Q: The target is a bacterial DNA-binding response regulator, possibly just one domain of it, and the binder is a 91-residue minibinder.

Target sequence: MIRALIAGRTRVHREALAVALSQARGVRVLGTASHREEILTRLAEAPPDIVLVDFVMPEAASIVAEIRRRTPSVKVVAITLGETETEVIQLAEAGVAGYVLPDGSLDDLVIAVESAVRGELYCPPRVAFTLLRRVGAIALGKARNKKAEEDEHSPIHALTDRERQILQLVDLNLSNKQIARHLGIEVATAKNHVHNILQKLHVHRRIDASSWYRQGGFHLKLET

Starting binder: MSRREARRAARALVRPLAGQLTRQYQRTPEYQALSRRERRRLYRYLRKMYRRSFRHLARLLRRRGSISREQAKLLVEVRADDALEEFRAAR

Backbone model:
């Protein structure tokens, strides 16, 4: 009997998952949790075998990492909105033991849970391919480590504090004029900052910078 | 996220944030110096701020599924700045 905790921000999703998993043979749902502190409290009271994490990035990866750090015996299966390379890699780095798409079947979810408990990975093929490519890239990176260790930086560390601030506003789909007014700067200055951000992130359009930010390429600790 | 879910979530986030920002502005010397007629005009701009914030946040939520309270607050703050600037320009 696999003991499962269902963690997610959206109540309808948590409750639907709880009902669906309770119908599966060999899985018992211990309860649900809606936020980080509730998850941690439940882990301390009675650690499950599995936590299902249904949060968006970057919160999902942060929660996975904390569960794994505090309770290494607990396996985590993530429910993801997509198969983007950034999301997949960041969840893997956090220690996730399985991936399920939101439109996946109950069978997919049960298999992912059972596989994770056995130390096996169940995930969509594109996720598997992304992970395989990452392993290959790491091998090549080790061959070049002496050079690359001096270039250890995510593009986020090349952004100035002002540029990071502006990237948050760009992510909210605010115009340069709105950004300028809010920050008390000239519109031309805001435009220049946005241009510099695009160059530093190696993207051509604002929407691409926003996508990069949401996909967890910007791992600021954002307690605010 | 469905359109209905996004609208419900956006309203739940924007209503308290817009109210909080309105109350904060009401305590400023600028507001205190306004006539009753000017205050009535201001409230038309604050209603626009609420509507614009709601529509903007609902659109983001429909596409993303969620947004943090801190991001929502930042969005409403920017929209409040817009509304106050429009109000000041019309004075």
């Amino acid at each position: 009997m696999i003991r499962a905790l269902i963690a997610g921000r959206t109540r309808v999703h948590r409750e639907a998952l709880a009902v669906a998993l309770s119908q599966a043979r060999g899985v018992r749902v211990l309860g649900t949790a809606s936020h980080r502190e509730e998850i941690l409290t439940r882990l301390a009271e009675a650690p499950p075998d599995i936590v299902l994490v249904d949060f968006v990035m970057p919160e999902a990866a942060s929660i996975v990492a904390e569960i794994r750090r505090r309770t290494p015996s607990v396996k985590v299966v993530a429910i993801t909105l997509g198969e983007t390379e950034t999301e997949v890699i960041q969840l893997a780095e956090a220690g996730v033991a399985g991936y399920v798409l939101p439109d996946g079947s109950l069978d997919d979810l049960v298999i992912a849970v059972e596989s994770a408990v056995r130390g096996e990975l169940y995930c969509p093929p594109r996720v598997a391919f992304t992970l395989l490519r990452r392993v290959g890239a790491i091998a090549l990176g080790k061959a070049r480590n002496k050079k690359a260790e001096e270039d250890e930086h995510s593009p986020i560390h090349a952004l100035t504090d002002r540029e990071r601030q502006i990237l948050q506003l760009v992510d909210l789909n605010l115009s340069n004029k709105q950004i300028a007014r809010h920050l008390g700067i000239e519109v031309a200055t805001a435009k220049n900052h946005v241009h510099n951000i695009l160059q530093k992130l190696h993207v051509h359009r604002r929407i691409d910078a926003s996508s990069w930010y949401r996909q967890g390429g910007f791992h600021l600790k954002l307690e605010t | 996220m469905s359109r209905r879910e996004a609208r419900r979530a956006a309203r739940a986030l924007v209503r308290p944030l817009a109210g909080q920002l309105t109350r904060q502005y009401q305590r400023t010397p600028e507001y205190q110096a306004l006539s009753r007629r000017e205050r009535r005009r201001l409230y038309r701009y604050l209603r626009k701020m609420y509507r614009r914030s709601f529509r903007h946040l609902a659109r983001l939520l429909r596409r993303r599924g969620s947004i943090s309270r801190e991001q929502a607050k930042l969005l409403v703050e920017v929209r409040a700045d817009d509304a106050l600037e429009e109000f000041r320009a019309a004075r």

Where do they meet?

A: At a mostly helical site, where the target's L169, L172 and L174 lie among polar residues such as D171, Q178, R181, H182 and R214. The binder faces it with helices 3 and 4. All structures and outcomes here come from computation rather than measurement.

Q: Call the best design at any point the parent. What does R64W, in binder helix 3, do?

A: It ties with the parent in silico and is not kept. R64 forms a salt bridge with target D171 and a hydrogen bond to its backbone, but lies against the like-charged target R214. Tryptophan trades the D171 bonds for contact with target S210 and S211, still touching R214. Binder R63 also reaches target I207, and binder S66 gains a backbone hydrogen bond with R214, so gains may offset losses.

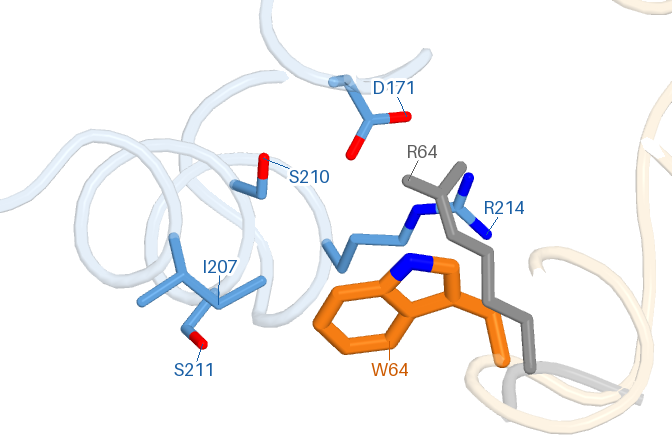
R64W near target D171, S210, S211 and R214, with the old binder laid onto the new pose, the old side chain gray, the new one orange and target residues blue. Here and below, any dashes link polar atoms that lie close in one sampled model; the description keeps to bonds found in a majority of the models.

Q: What about R64Y/E70P/D81N/E85L?

A: This variant underperforms in silico. It cannot be placed reliably on the target, so its contacts are unknown. It alters R64 and two helix 4 residues that touch target R181, D81 and E85. Proline may also disturb that helix, but no mutation can be singled out.

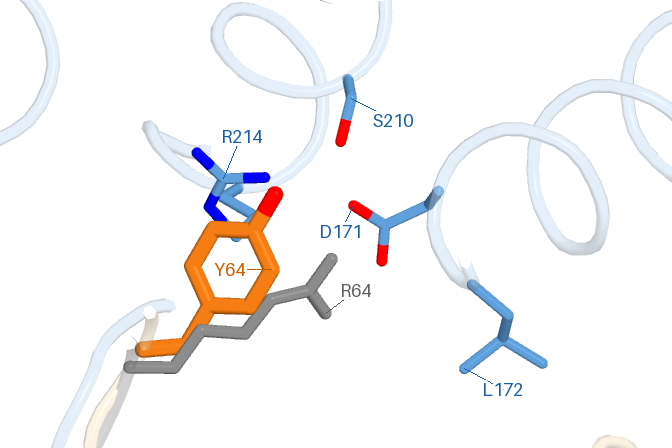
R64Y laid onto the parent's pose, near target D171, L172, S210 and R214.

Q: And D81N alone?

A: The predicted effect is negative. Binder D81 rests against target R181 and hydrogen-bonds to target H182. Asparagine is similar in size but neutral, which suggests that the charge matters here, though there is no dependable pose to confirm it.

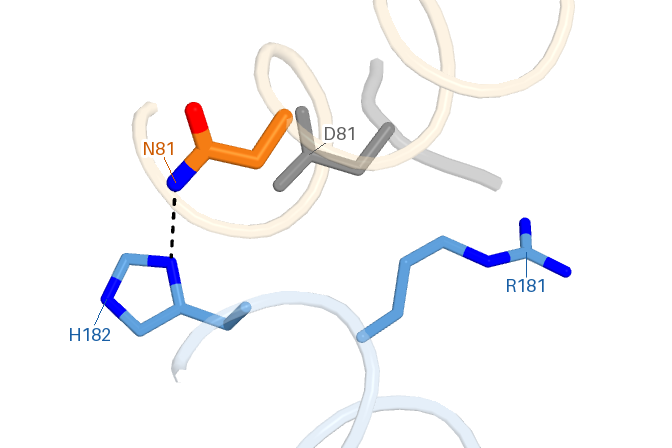
D81N beside target R181 and H182.

Q: How does H56L/L60D/E77L/D81Y fare?

A: It is far inferior by the score, and its placement is uncertain. In the parent, H56 hydrogen-bonds to the backbone of target L172, L60 lies against that leucine, and E77 grazes target H182. Losing the H56 bond, putting a charge beside a leucine and replacing D81 with a bulky ring could all contribute.

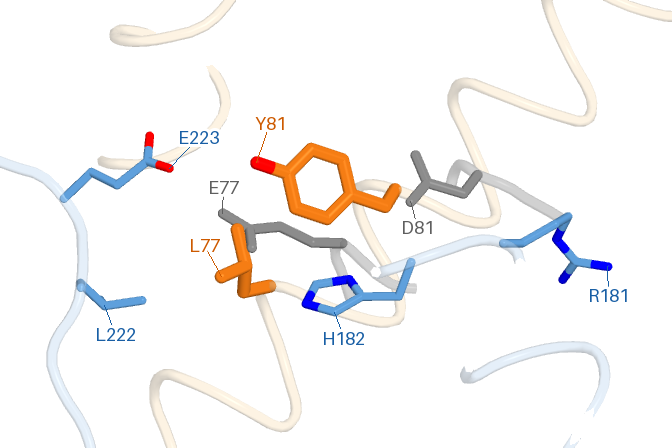
D81Y and E77L with target R181, H182, L222 and E223.

Q: What happens with E70D/L75F/E77M/E85V, all in helix 4?

A: The variant underperforms badly in silico. Of these binder positions, only E85 has a substantial contact, with target R181. No trustworthy pose emerges, and the old contacts do not explain so large a drop.

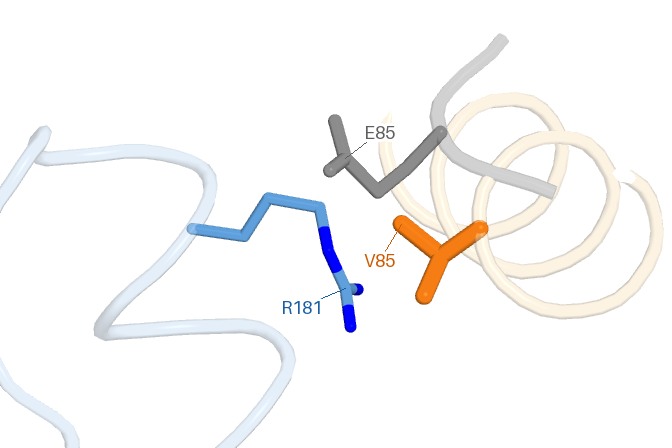
E85V next to target R181.

Q: And L60A, in helix 3?

A: By the score, it is inferior to the parent. Alanine is probably too short to cover target L172 as leucine does, although the new arrangement is unresolved.

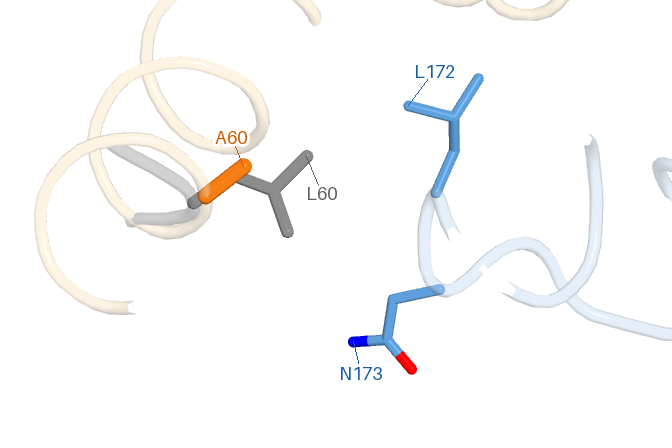
L60A laid onto the parent's pose, beside target L172 and N173.

Q: What comes of R64A/S66D/L75E/E85A?

A: The predicted effect is strongly negative, with no reliable model of the complex. The alanines remove side chains that meet target D171 and R181. S66D adds an acid to a binder loop, and L75E adds one near target L172. Their separate effects are unknown.

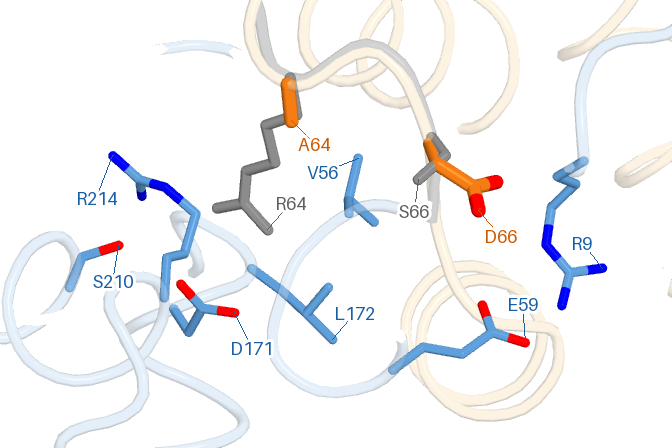
R64A and S66D laid onto the parent's pose, with target residues including D171, L172, S210 and R214.

Q: What does L75R do by itself?

A: It greatly underperforms the parent in silico. Binder L75 only brushes target L172, and the variant has no settled pose, so contacts explain little. A long, charged side chain may be unwelcome beside the target's leucines, or may disturb the binder's own packing.

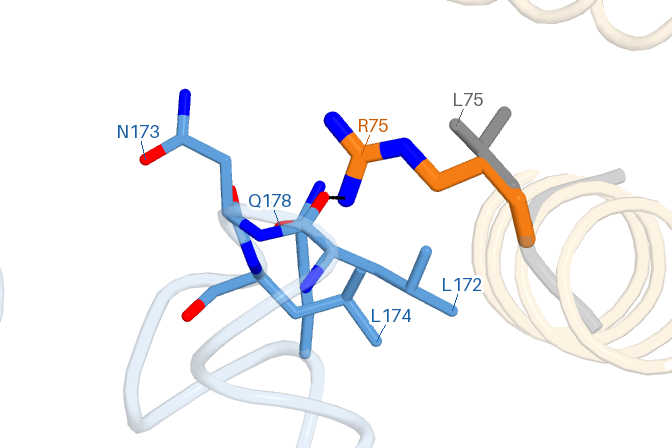
L75R near target L172, N173, L174 and Q178.

Q: How about E85W, further along helix 4?

A: This variant outperforms the starting design in silico and becomes the parent. Both side chains lie against target R181, and the pose shifts. A broad aromatic ring may give arginine's flat, charged end a better surface to rest on.

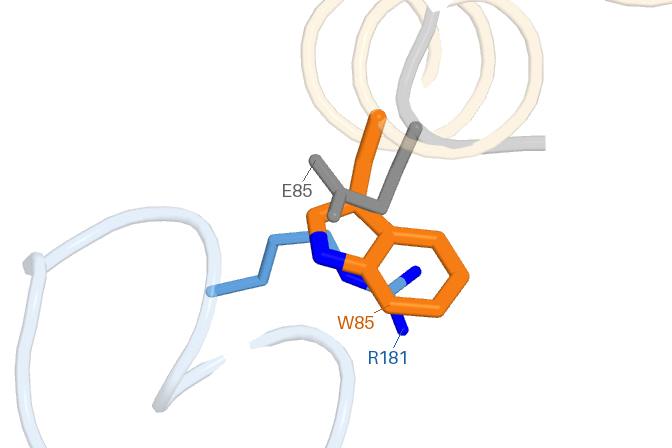
E85W beside target R181.

Q: On that parent, what does R64Y do?

A: Its predicted effect is negative, so R64 stays. In a shifted pose, tyrosine hydrogen-bonds to target S210 and touches target R214, but the bonds to target D171 are gone. Tryptophan loses those bonds too without a net cost on the earlier parent, so tyrosine may simply compensate less well.

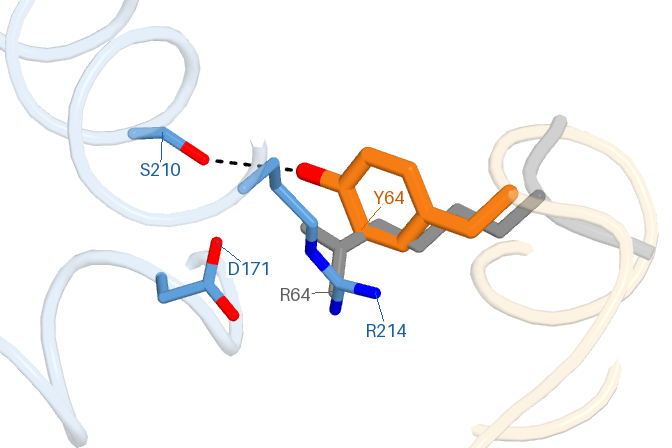
R64Y among target D171, S210 and R214.

Q: And Q71L, in helix 4?

A: It is inferior by the score. A hydrogen bond to target D171 gives way to contact with target Q168. The binder moves, bringing its L75 onto target L172 and taking its V78 off target Q178. Either the lost bond or the movement could be responsible.

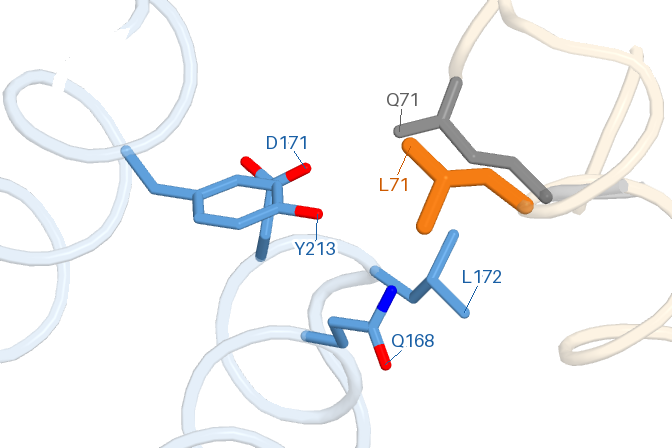
Q71L with target Q168, D171, L172 and Y213.

Q: What about D82N, in the same helix?

A: The predicted effect is positive, and the mutation joins E85W in the parent. D82 has a hydrogen bond to target Q178 and a salt bridge to target R181. Asparagine sits against both, hydrogen-bonding to the Q178 backbone and to R181. As the pose shifts, binder E86 takes up a salt bridge with R181, which may help. Binder Q71 loses its bond to target D171, so that bond appears dispensable.

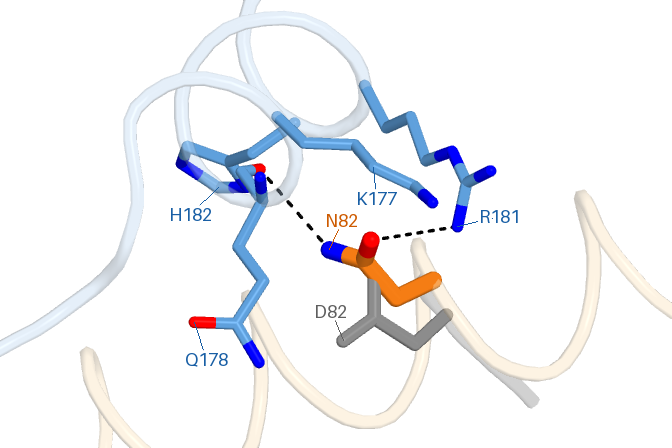
D82N with target K177, Q178, R181 and H182.

Q: How does Y50A, in helix 3, compare?

A: It is about level by the score and is not carried forward. Neither side chain has a steady contact with the target. Binder Q71 gains contact with target L172, without evident benefit.

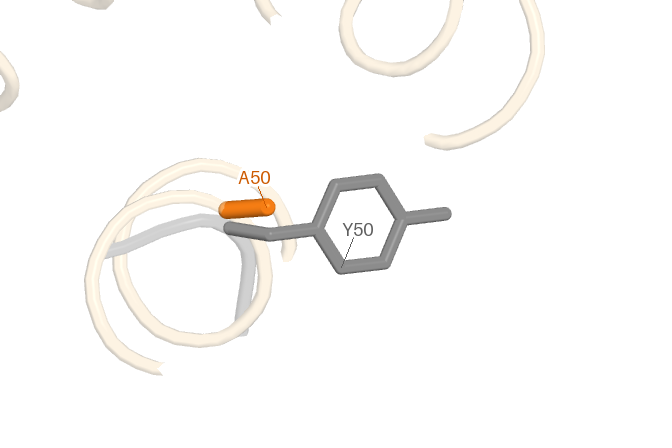
Y50A, with no target residue near enough to draw.

Q: What is the result of R63Q/E77R/R79F/A89Q?

A: The variant is superior by the score, and all four mutations are kept. In helix 4, R79 only skims target Q178, whereas phenylalanine settles against target L174 and Q178. Binder Q63 grazes target N173, position 77 still grazes target H182, and position 89 has no steady contact. Meanwhile, binder H56 moves from target L174 to N173, and binder Q71 meets target L172. Added nonpolar contact from F79 is a plausible cause, but no variant isolates it.

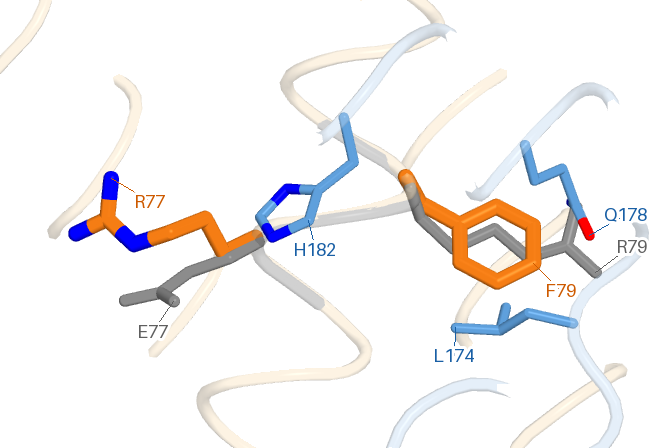
R79F and E77R near target L174, Q178 and H182.

Q: And H56I, in helix 3?

A: It underperforms by a wide margin in silico. H56 hydrogen-bonds to the backbone of target L172 and N173, while isoleucine only brushes L172. Binder R64 also loses its packing against target D171. The likely cost is those backbone bonds, which a nonpolar side chain cannot make.

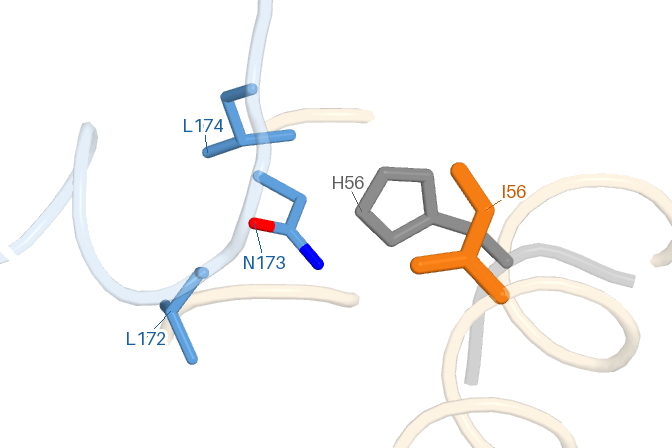
H56I beside target L172, N173 and L174.

Q: Which design is best overall?

A: The one carrying R63Q/E77R/R79F/D82N/E85W/A89Q. It far outperforms the start in silico, and its interface is predicted with confidence.

Final binder: MSRREARRAARALVRPLAGQLTRQYQRTPEYQALSRRERRRLYRYLRKMYRRSFRHLARLLRQRGSISREQAKLLVRVFADNALWEFRQAR

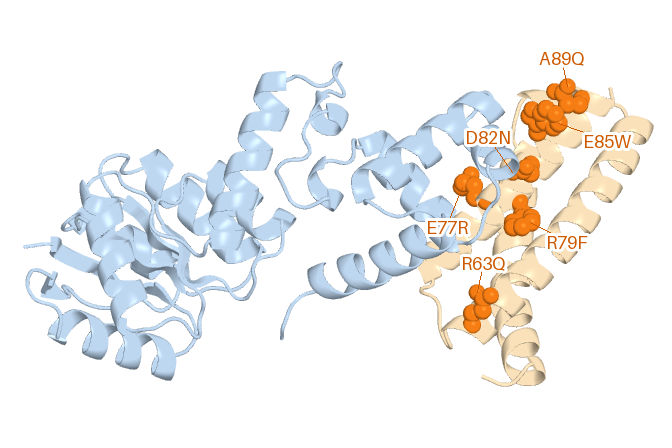
The final complex, with the target pale blue, the binder pale orange and side chains that differ from the start as orange spheres.

Q: What does this target want from a binder?

A: In binder helix 3, the predictions favor histidine at 56 to bond with the target backbone at L172 and N173, and leucine at 60 to cover those residues. Arginine at 64 pairs with target D171, though tryptophan does about as well on the starting design.

In helix 4, they favor a design with nonpolar L74, V78 and F79 over the target's leucines, although L74 and V78 are never varied and F79 arrives with other mutations. Around target Q178, R181 and H182, they prefer an acid at binder position 81, a neutral amide at 82 and tryptophan at 85, with E86 supplying the salt bridge.

They disfavor a nonpolar replacement for binder H56 or Q71, shortening L60, tyrosine at 64, a charge at 75 and neutralizing D81.